Scientist: The target is a ketosteroid isomerase-like protein from Actinomycetes, with this sequence: MKDARTAAEVFASHGEALGAEDLDALTANFADDAVIITPAGVKRGKEGARENFVQLFTDLPQAQWDMKTTELAGDIVFLEWEATSSKNNATHGVDTFVIRDGLIQAQTVRYALTPNA

The starting design is a minibinder of 69 residues: SVREDARDLIRLVIRWRRELRRRLRRGDDSRASRNFFRFFLFLVRQARRQMRRAIEEEEDDDDEDEDED

In silico complex, binder last:
Amino acid sequence: MKDARTAAEVFASHGEALGAEDLDALTANFADDAVIITPAGVKRGKEGARENFVQLFTDLPQAQWDMKTTELAGDIVFLEWEATSSKNNATHGVDTFVIRDGLIQAQTVRYALTPNA
Amino acid sequence: SVREDARDLIRLVIRWRRELRRRLRRGDDSRASRNFFRFFLFLVRQARRQMRRAIEEEEDDDDEDEDED
């Protein structure tokens, strides 16, 4: 039975929504009970995702995203990235996604911000 | 499996190539479209890499080649 989007499809949708700064599309890709882990702690669900992306776009407005490497293996996607913007630059970006049933079930993410002054 | 992952990426790339062509025909040169294009090229690179891995695994598994007929 053909059912949910693949991990590749969800990951691509995530990247598209990120580049467009589309908060609704970004949060729609997360499961209602998703777990999102950053160095600052744990947030949950679409609301937690939205909070993270609001902060991300506040820190990196209209960023140019530089996707460095990715590996897709079954349900798991690994991503390394950097970003530049007028406010901050981000370096050493690393995400791991667990994608099942057409939705992001878990994400870890870390990066370092450096003011662009 | 490696083969399934590669197939999923290839199908995705084909679909997104159609979307990219649609954006180009509309003359859409917004920041969002430029980011879409850059991300598309990144995905193409990954799809090629995973396809190569899948082919190499099939060649190893297809250690059939009886030189005799």

How does it sit on the target?

Colleague: It lays two helices across a site made of a target helix and neighbouring strands. From the binder's first helix, L9, L12 and W16 cover the area around target A8 and A12, while R15 and R23 form salt bridges with target E9 and E16. From the second, F39, F42 and L43 gather around target F11. Binder N35, Q46 and Q50 hydrogen-bond to the target's backbone, and binder R49 and R53 pair with target E71. These structures are computed rather than measured, as is every verdict on whether binding rises, falls or holds.

Scientist: The first round is R15->Y, in the first helix. How does it fare?

Colleague: It is predicted to diminish binding. Binder R15 offers a positive charge to target E9, and with tyrosine there the binder cannot be placed with confidence. A neutral ring cannot form that salt bridge, which is the likely cost. The starting design stays.

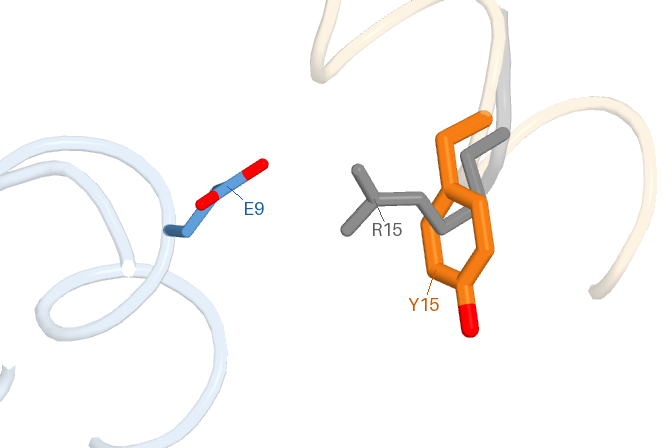
R15->Y beside target E9, with the old side chain in gray, the new one in orange and the target in blue. In every panel, a dashed line is a polar contact in that particular model; the text follows the consensus of the predictions, so the two can differ.

Scientist: What about L43->W, in the second helix?

Colleague: Predicted affinity is about the same, so leucine stays. Tryptophan rests against target F11 and A12, just as leucine does. Elsewhere, binder N35 and F39 pick up contacts, including with target W65, while binder D5, D8 and L9 lose theirs with target G74, T6 and A8. These changes may offset each other.

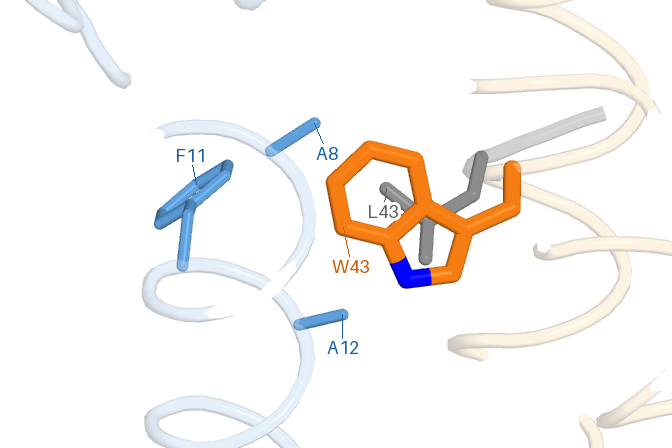
L43->W with target A8, F11 and A12.

Scientist: And its neighbour, F42->M?

Colleague: That gives a large predicted gain and becomes the best design so far. Phenylalanine touches target F11, M67, T69, T70 and L79, whereas methionine keeps only F11, M67 and T70. Around it, binder N35 gains a hydrogen bond to the backbone of target W65, binder Q46 gains one to target E71, and binder D5 meets target L72. Binder L9 loses target A8, and binder R49 loses its bond to the backbone of target T70. A slimmer, flexible side chain may let the helix settle better, even though it touches less of the target itself.

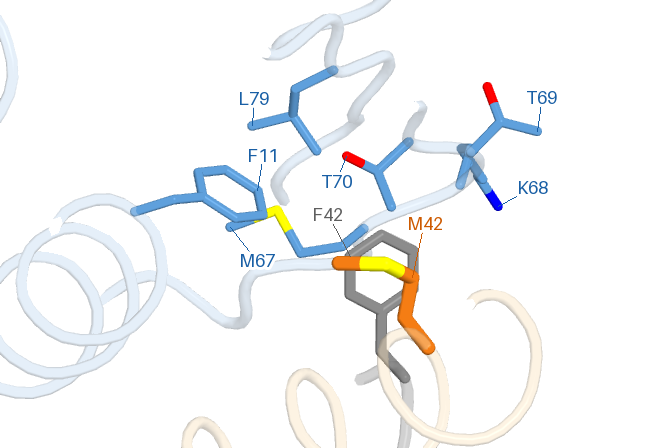
F42->M among target F11, M67, T69, T70 and L79.

Scientist: With M42 carried forward, what does A32->Q do near the start of the second helix?

Colleague: Predicted affinity is much lower, and alanine stays. Both side chains lie against target A20. Binder R45 gains a hydrogen bond to the backbone of target M67, while binder Q46 loses its bond to target E71. The longer glutamine may nudge the helix at a close approach, though the contacts do not clearly explain so large a loss.

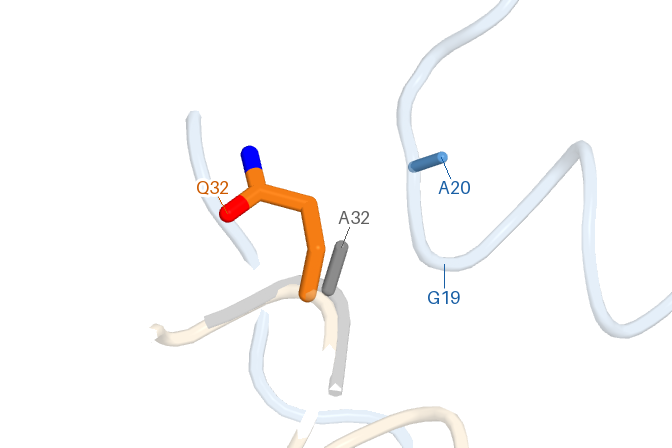
A32->Q next to target G19 and A20.

Scientist: One turn along, how does N35->S compare?

Colleague: It brings a large predicted loss. In the best design so far, binder N35 hydrogen-bonds to the backbone of target G19, A63 and W65, linking the helical side of the site to the strand side. The serine variant has no reliable placement. Serine is polar too, but it is probably too short to span that gap, and its hydroxyl cannot reproduce an amide's bonding pattern.

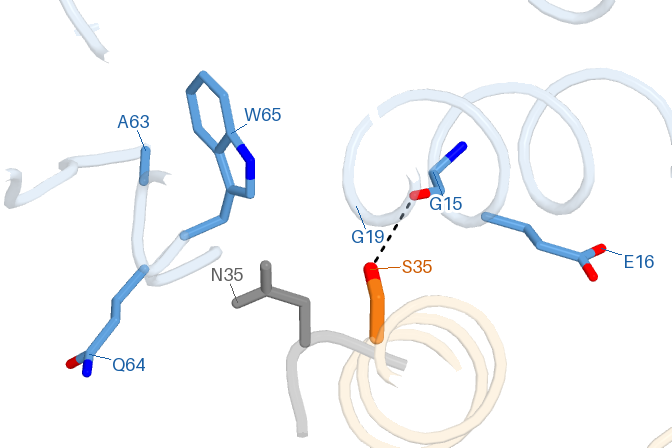
N35->S with nearby target residues, including G19, A63 and W65.

Scientist: Back at binder position 42, what comes of M42->W?

Colleague: It is predicted to diminish binding sharply, so methionine remains. Methionine fits against target F11, M67 and T70, while tryptophan leaves the binder without a convincing modelled position. Since methionine also outranks phenylalanine, I infer that this hydrophobic patch has limited room for a rigid ring.

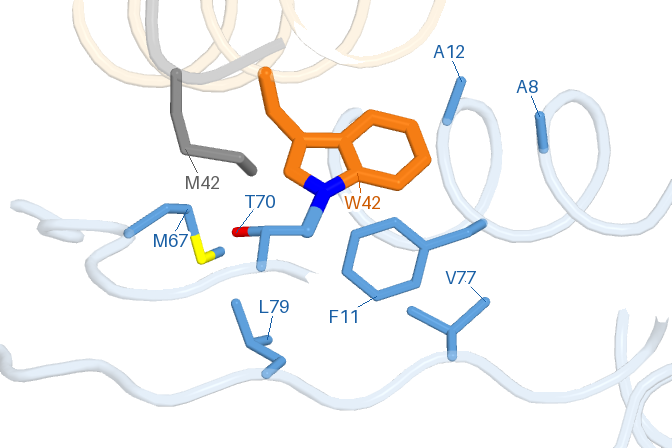
M42->W amid target residues including F11, M67, T70 and L79.

Scientist: What happens with F36->V, also in the second helix?

Colleague: Predicted affinity falls a long way. The ring of binder F36 lies against target E16, and with valine the arrangement of the complex becomes uncertain. Glutamate has a nonpolar stem beneath its charge that a ring can cover. Valine may lack the reach, and its branched shape is also less favorable in a helix.

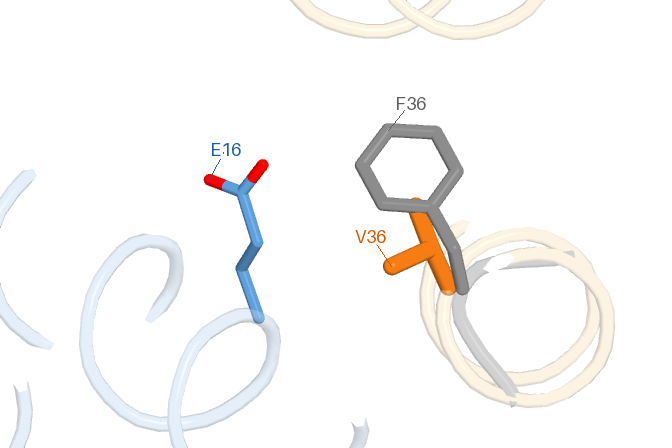
F36->V beside target E16.

Scientist: And F36->A at the same position?

Colleague: This is also a large predicted loss, and phenylalanine stays. Alanine makes no lasting contact with the target. Binder L12 picks up target E9, but binder N35 loses its hydrogen bond to target W65, and binder R49 its salt bridge to target E71. Alanine suits helices well, so the simplest reading of both replacements is that this position needs enough bulk to reach target E16.

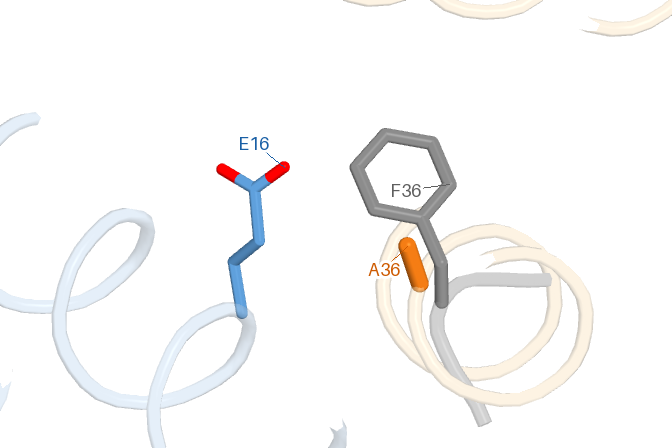
F36->A beside target E16.

Scientist: In the first helix, how does W16->F do?

Colleague: Predicted binding is essentially unchanged, and tryptophan is kept. Tryptophan covers target A12 and E16, while phenylalanine reaches only A12. Binder D8 also loses target T6, and binder L43 loses target F11. A smaller aromatic ring appears to be enough here.

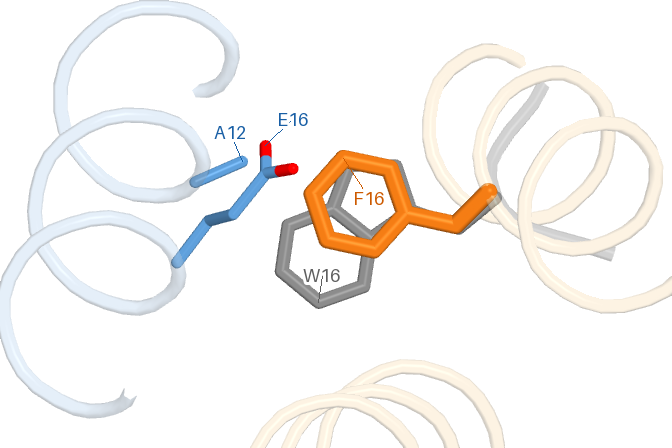
W16->F with target A12 and E16.

Scientist: What about R53->F, far along the second helix?

Colleague: That is predicted to diminish binding greatly. Arginine forms a salt bridge with target E71, whereas phenylalanine finds no consistent partner. Binder D5 and L43 also lose their contacts with target A73 and F11. The position seems to call for a positive charge, which a hydrophobic ring cannot supply.

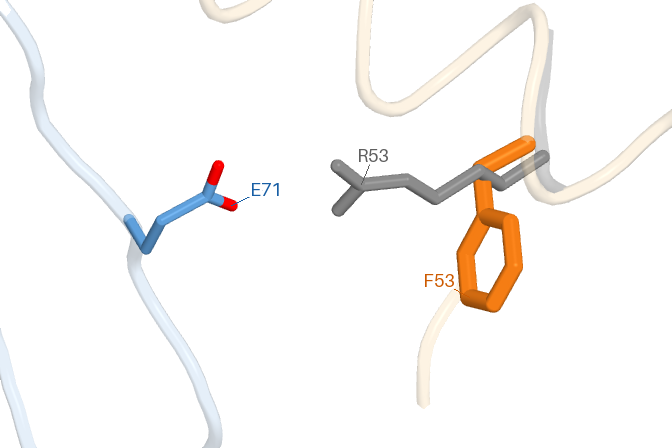
R53->F near target E71.

Scientist: How does the round with Q46->N, in the same helix, turn out?

Colleague: Predicted affinity is far lower. Binder Q46 lies along target T70 and E71, hydrogen-bonding to the T70 backbone and to E71. Asparagine still touches T70 but makes neither bond. Binder R49 regains a bond to that backbone, and binder L43 loses target F11. The amide group is the same, so the likely problem is reach: the side chain is one carbon shorter.

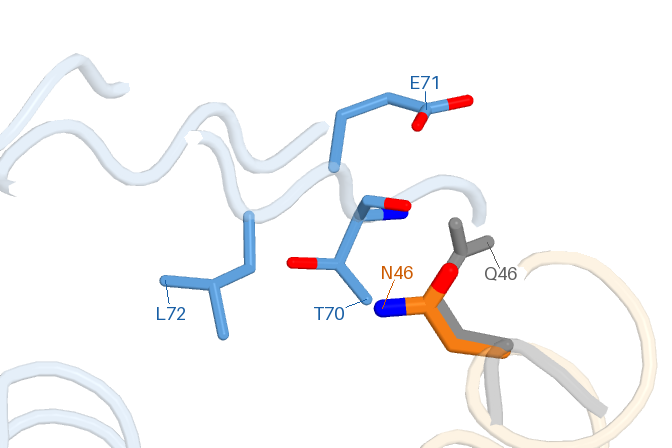
Q46->N alongside target T70, E71 and L72.

Scientist: What does L12->F do in the first helix?

Colleague: It causes a large predicted loss. In the best design so far, binder L12 sits against target A8 and A12, and the phenylalanine variant yields no trustworthy arrangement. Those small alanines let the helices approach closely, so a broad ring may hold them apart.

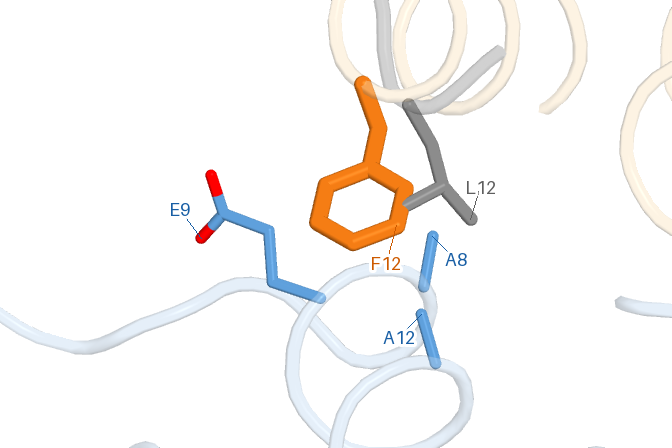
L12->F facing target A8, E9 and A12.

Scientist: And R49->Y, in the second helix?

Colleague: Binding is predicted to diminish steeply. The salt bridge from binder R49 to target E71 gives way to a glancing contact from tyrosine. Binder Q46 also loses its hydrogen bond to E71, and binder L43 comes away from target F11. As at binder position 53, removing a charge opposite this glutamate appears costly.

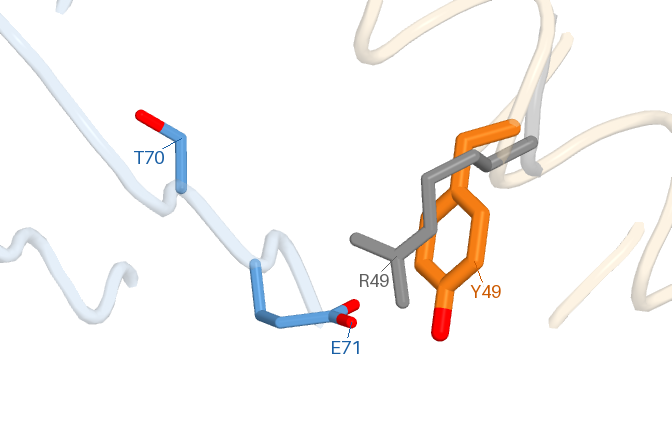
R49->Y with target T70 and E71.

Scientist: Returning to binder position 12, how does L12->I compare?

Colleague: It is predicted to boost binding, and it joins M42 in the best design so far. Leucine touches target A8 and A12, while isoleucine touches A8 and E9. The two are the same size, but isoleucine branches nearer the backbone. Taken with the phenylalanine result, this suggests that a compact aliphatic shape suits this face of the target helix.

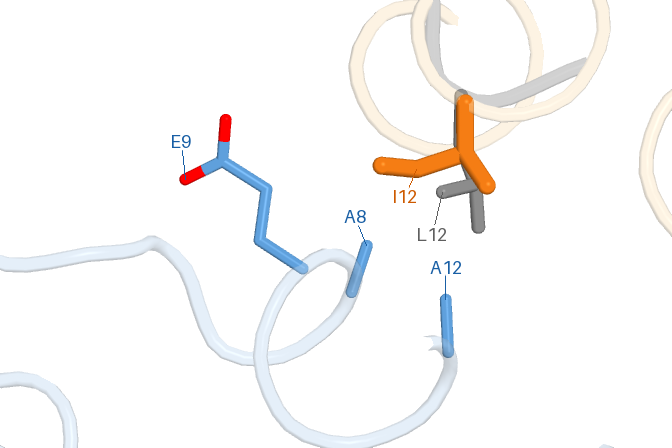
L12->I facing target A8, E9 and A12.

Scientist: With I12 and M42 in place, what comes of F39->Y in the second helix?

Colleague: The predicted loss is large. Binder F39 nestles among target F11, A12, G15 and M67. With tyrosine the binder shifts, and the ring meets target F78 and V94 instead. Binder N35 loses its packing against target W65, and binder R38 and R45 lose hydrogen bonds to target Q64 and the K68 backbone. The original hollow probably has no room or polar partner for the added hydroxyl.

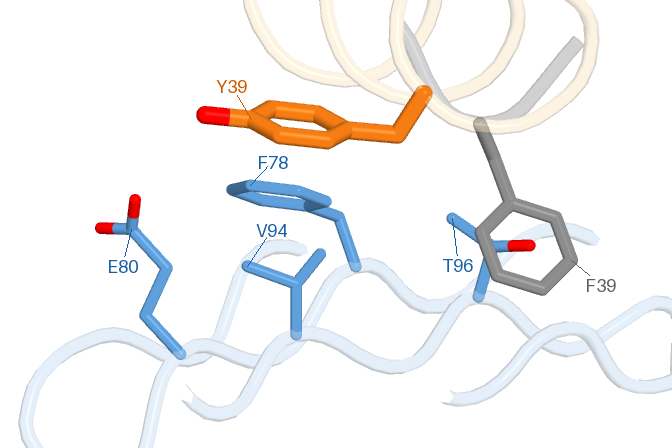
F39->Y near target F78, E80, V94 and T96, with the old binder laid onto the new pose.

Scientist: What about F39->N?

Colleague: Predicted affinity is again much lower, so phenylalanine stays. The ring's contacts with target F11, A12, G15 and M67 have no clear counterpart, because the asparagine variant cannot be positioned reliably. A small polar side chain would probably underfill the hollow and bury an amide among nonpolar groups. Both replacements point to a need for a well-fitted, wholly hydrophobic side chain.

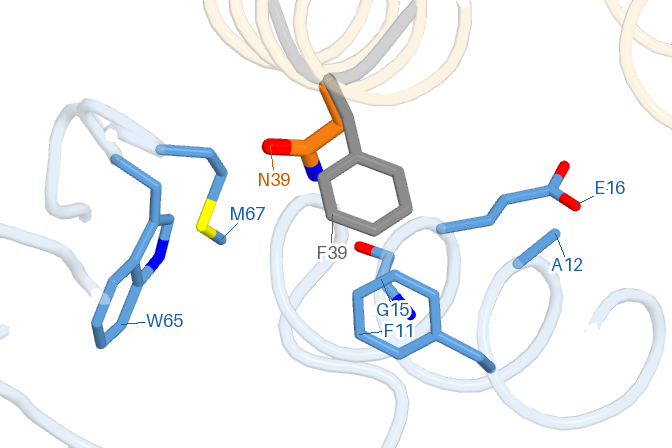
F39->N among target residues including F11, A12, G15 and M67, with the variant laid onto the earlier design's pose.

Scientist: Which design ranks best overall?

Colleague: The one carrying L12->I + F42->M. Its predicted affinity is far higher than that of the start, and its interface is modelled with confidence. Its sequence is: SVREDARDLIRIVIRWRRELRRRLRRGDDSRASRNFFRFFLMLVRQARRQMRRAIEEEEDDDDEDEDED

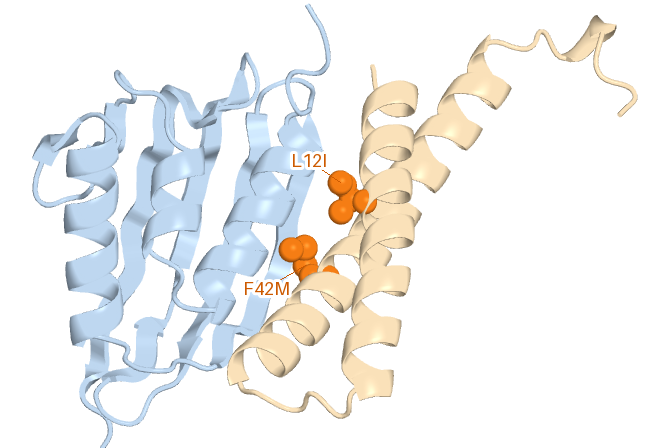
The whole final complex, with the target in pale blue, the binder in pale orange and the side chains from L12->I + F42->M as orange spheres.

Scientist: So what does this target want from a binder?

Colleague: The predictions favor a closely fitted hydrophobic centre. On the binder, that means phenylalanine at 39 over target F11 and G15, flexible methionine at 42 beside target M67 and T70, and isoleucine at 12 against target A8 and E9. They also favor a large side chain at binder position 36 to reach target E16, and a small one at 32 opposite target A20. Binder positions 16 and 43 look more tolerant, accepting phenylalanine and tryptophan respectively.

Around that centre, they favor amides of matching length, with binder N35 and Q46 bonding to the target's backbone, and arginines facing glutamates, with binder R15 at target E9 and binder R49 and R53 at target E71. They disfavor trading those arginines for aromatic rings, shortening the side chains at 35, 36 or 46, putting rings at 12 or 42, and adding polarity at 39.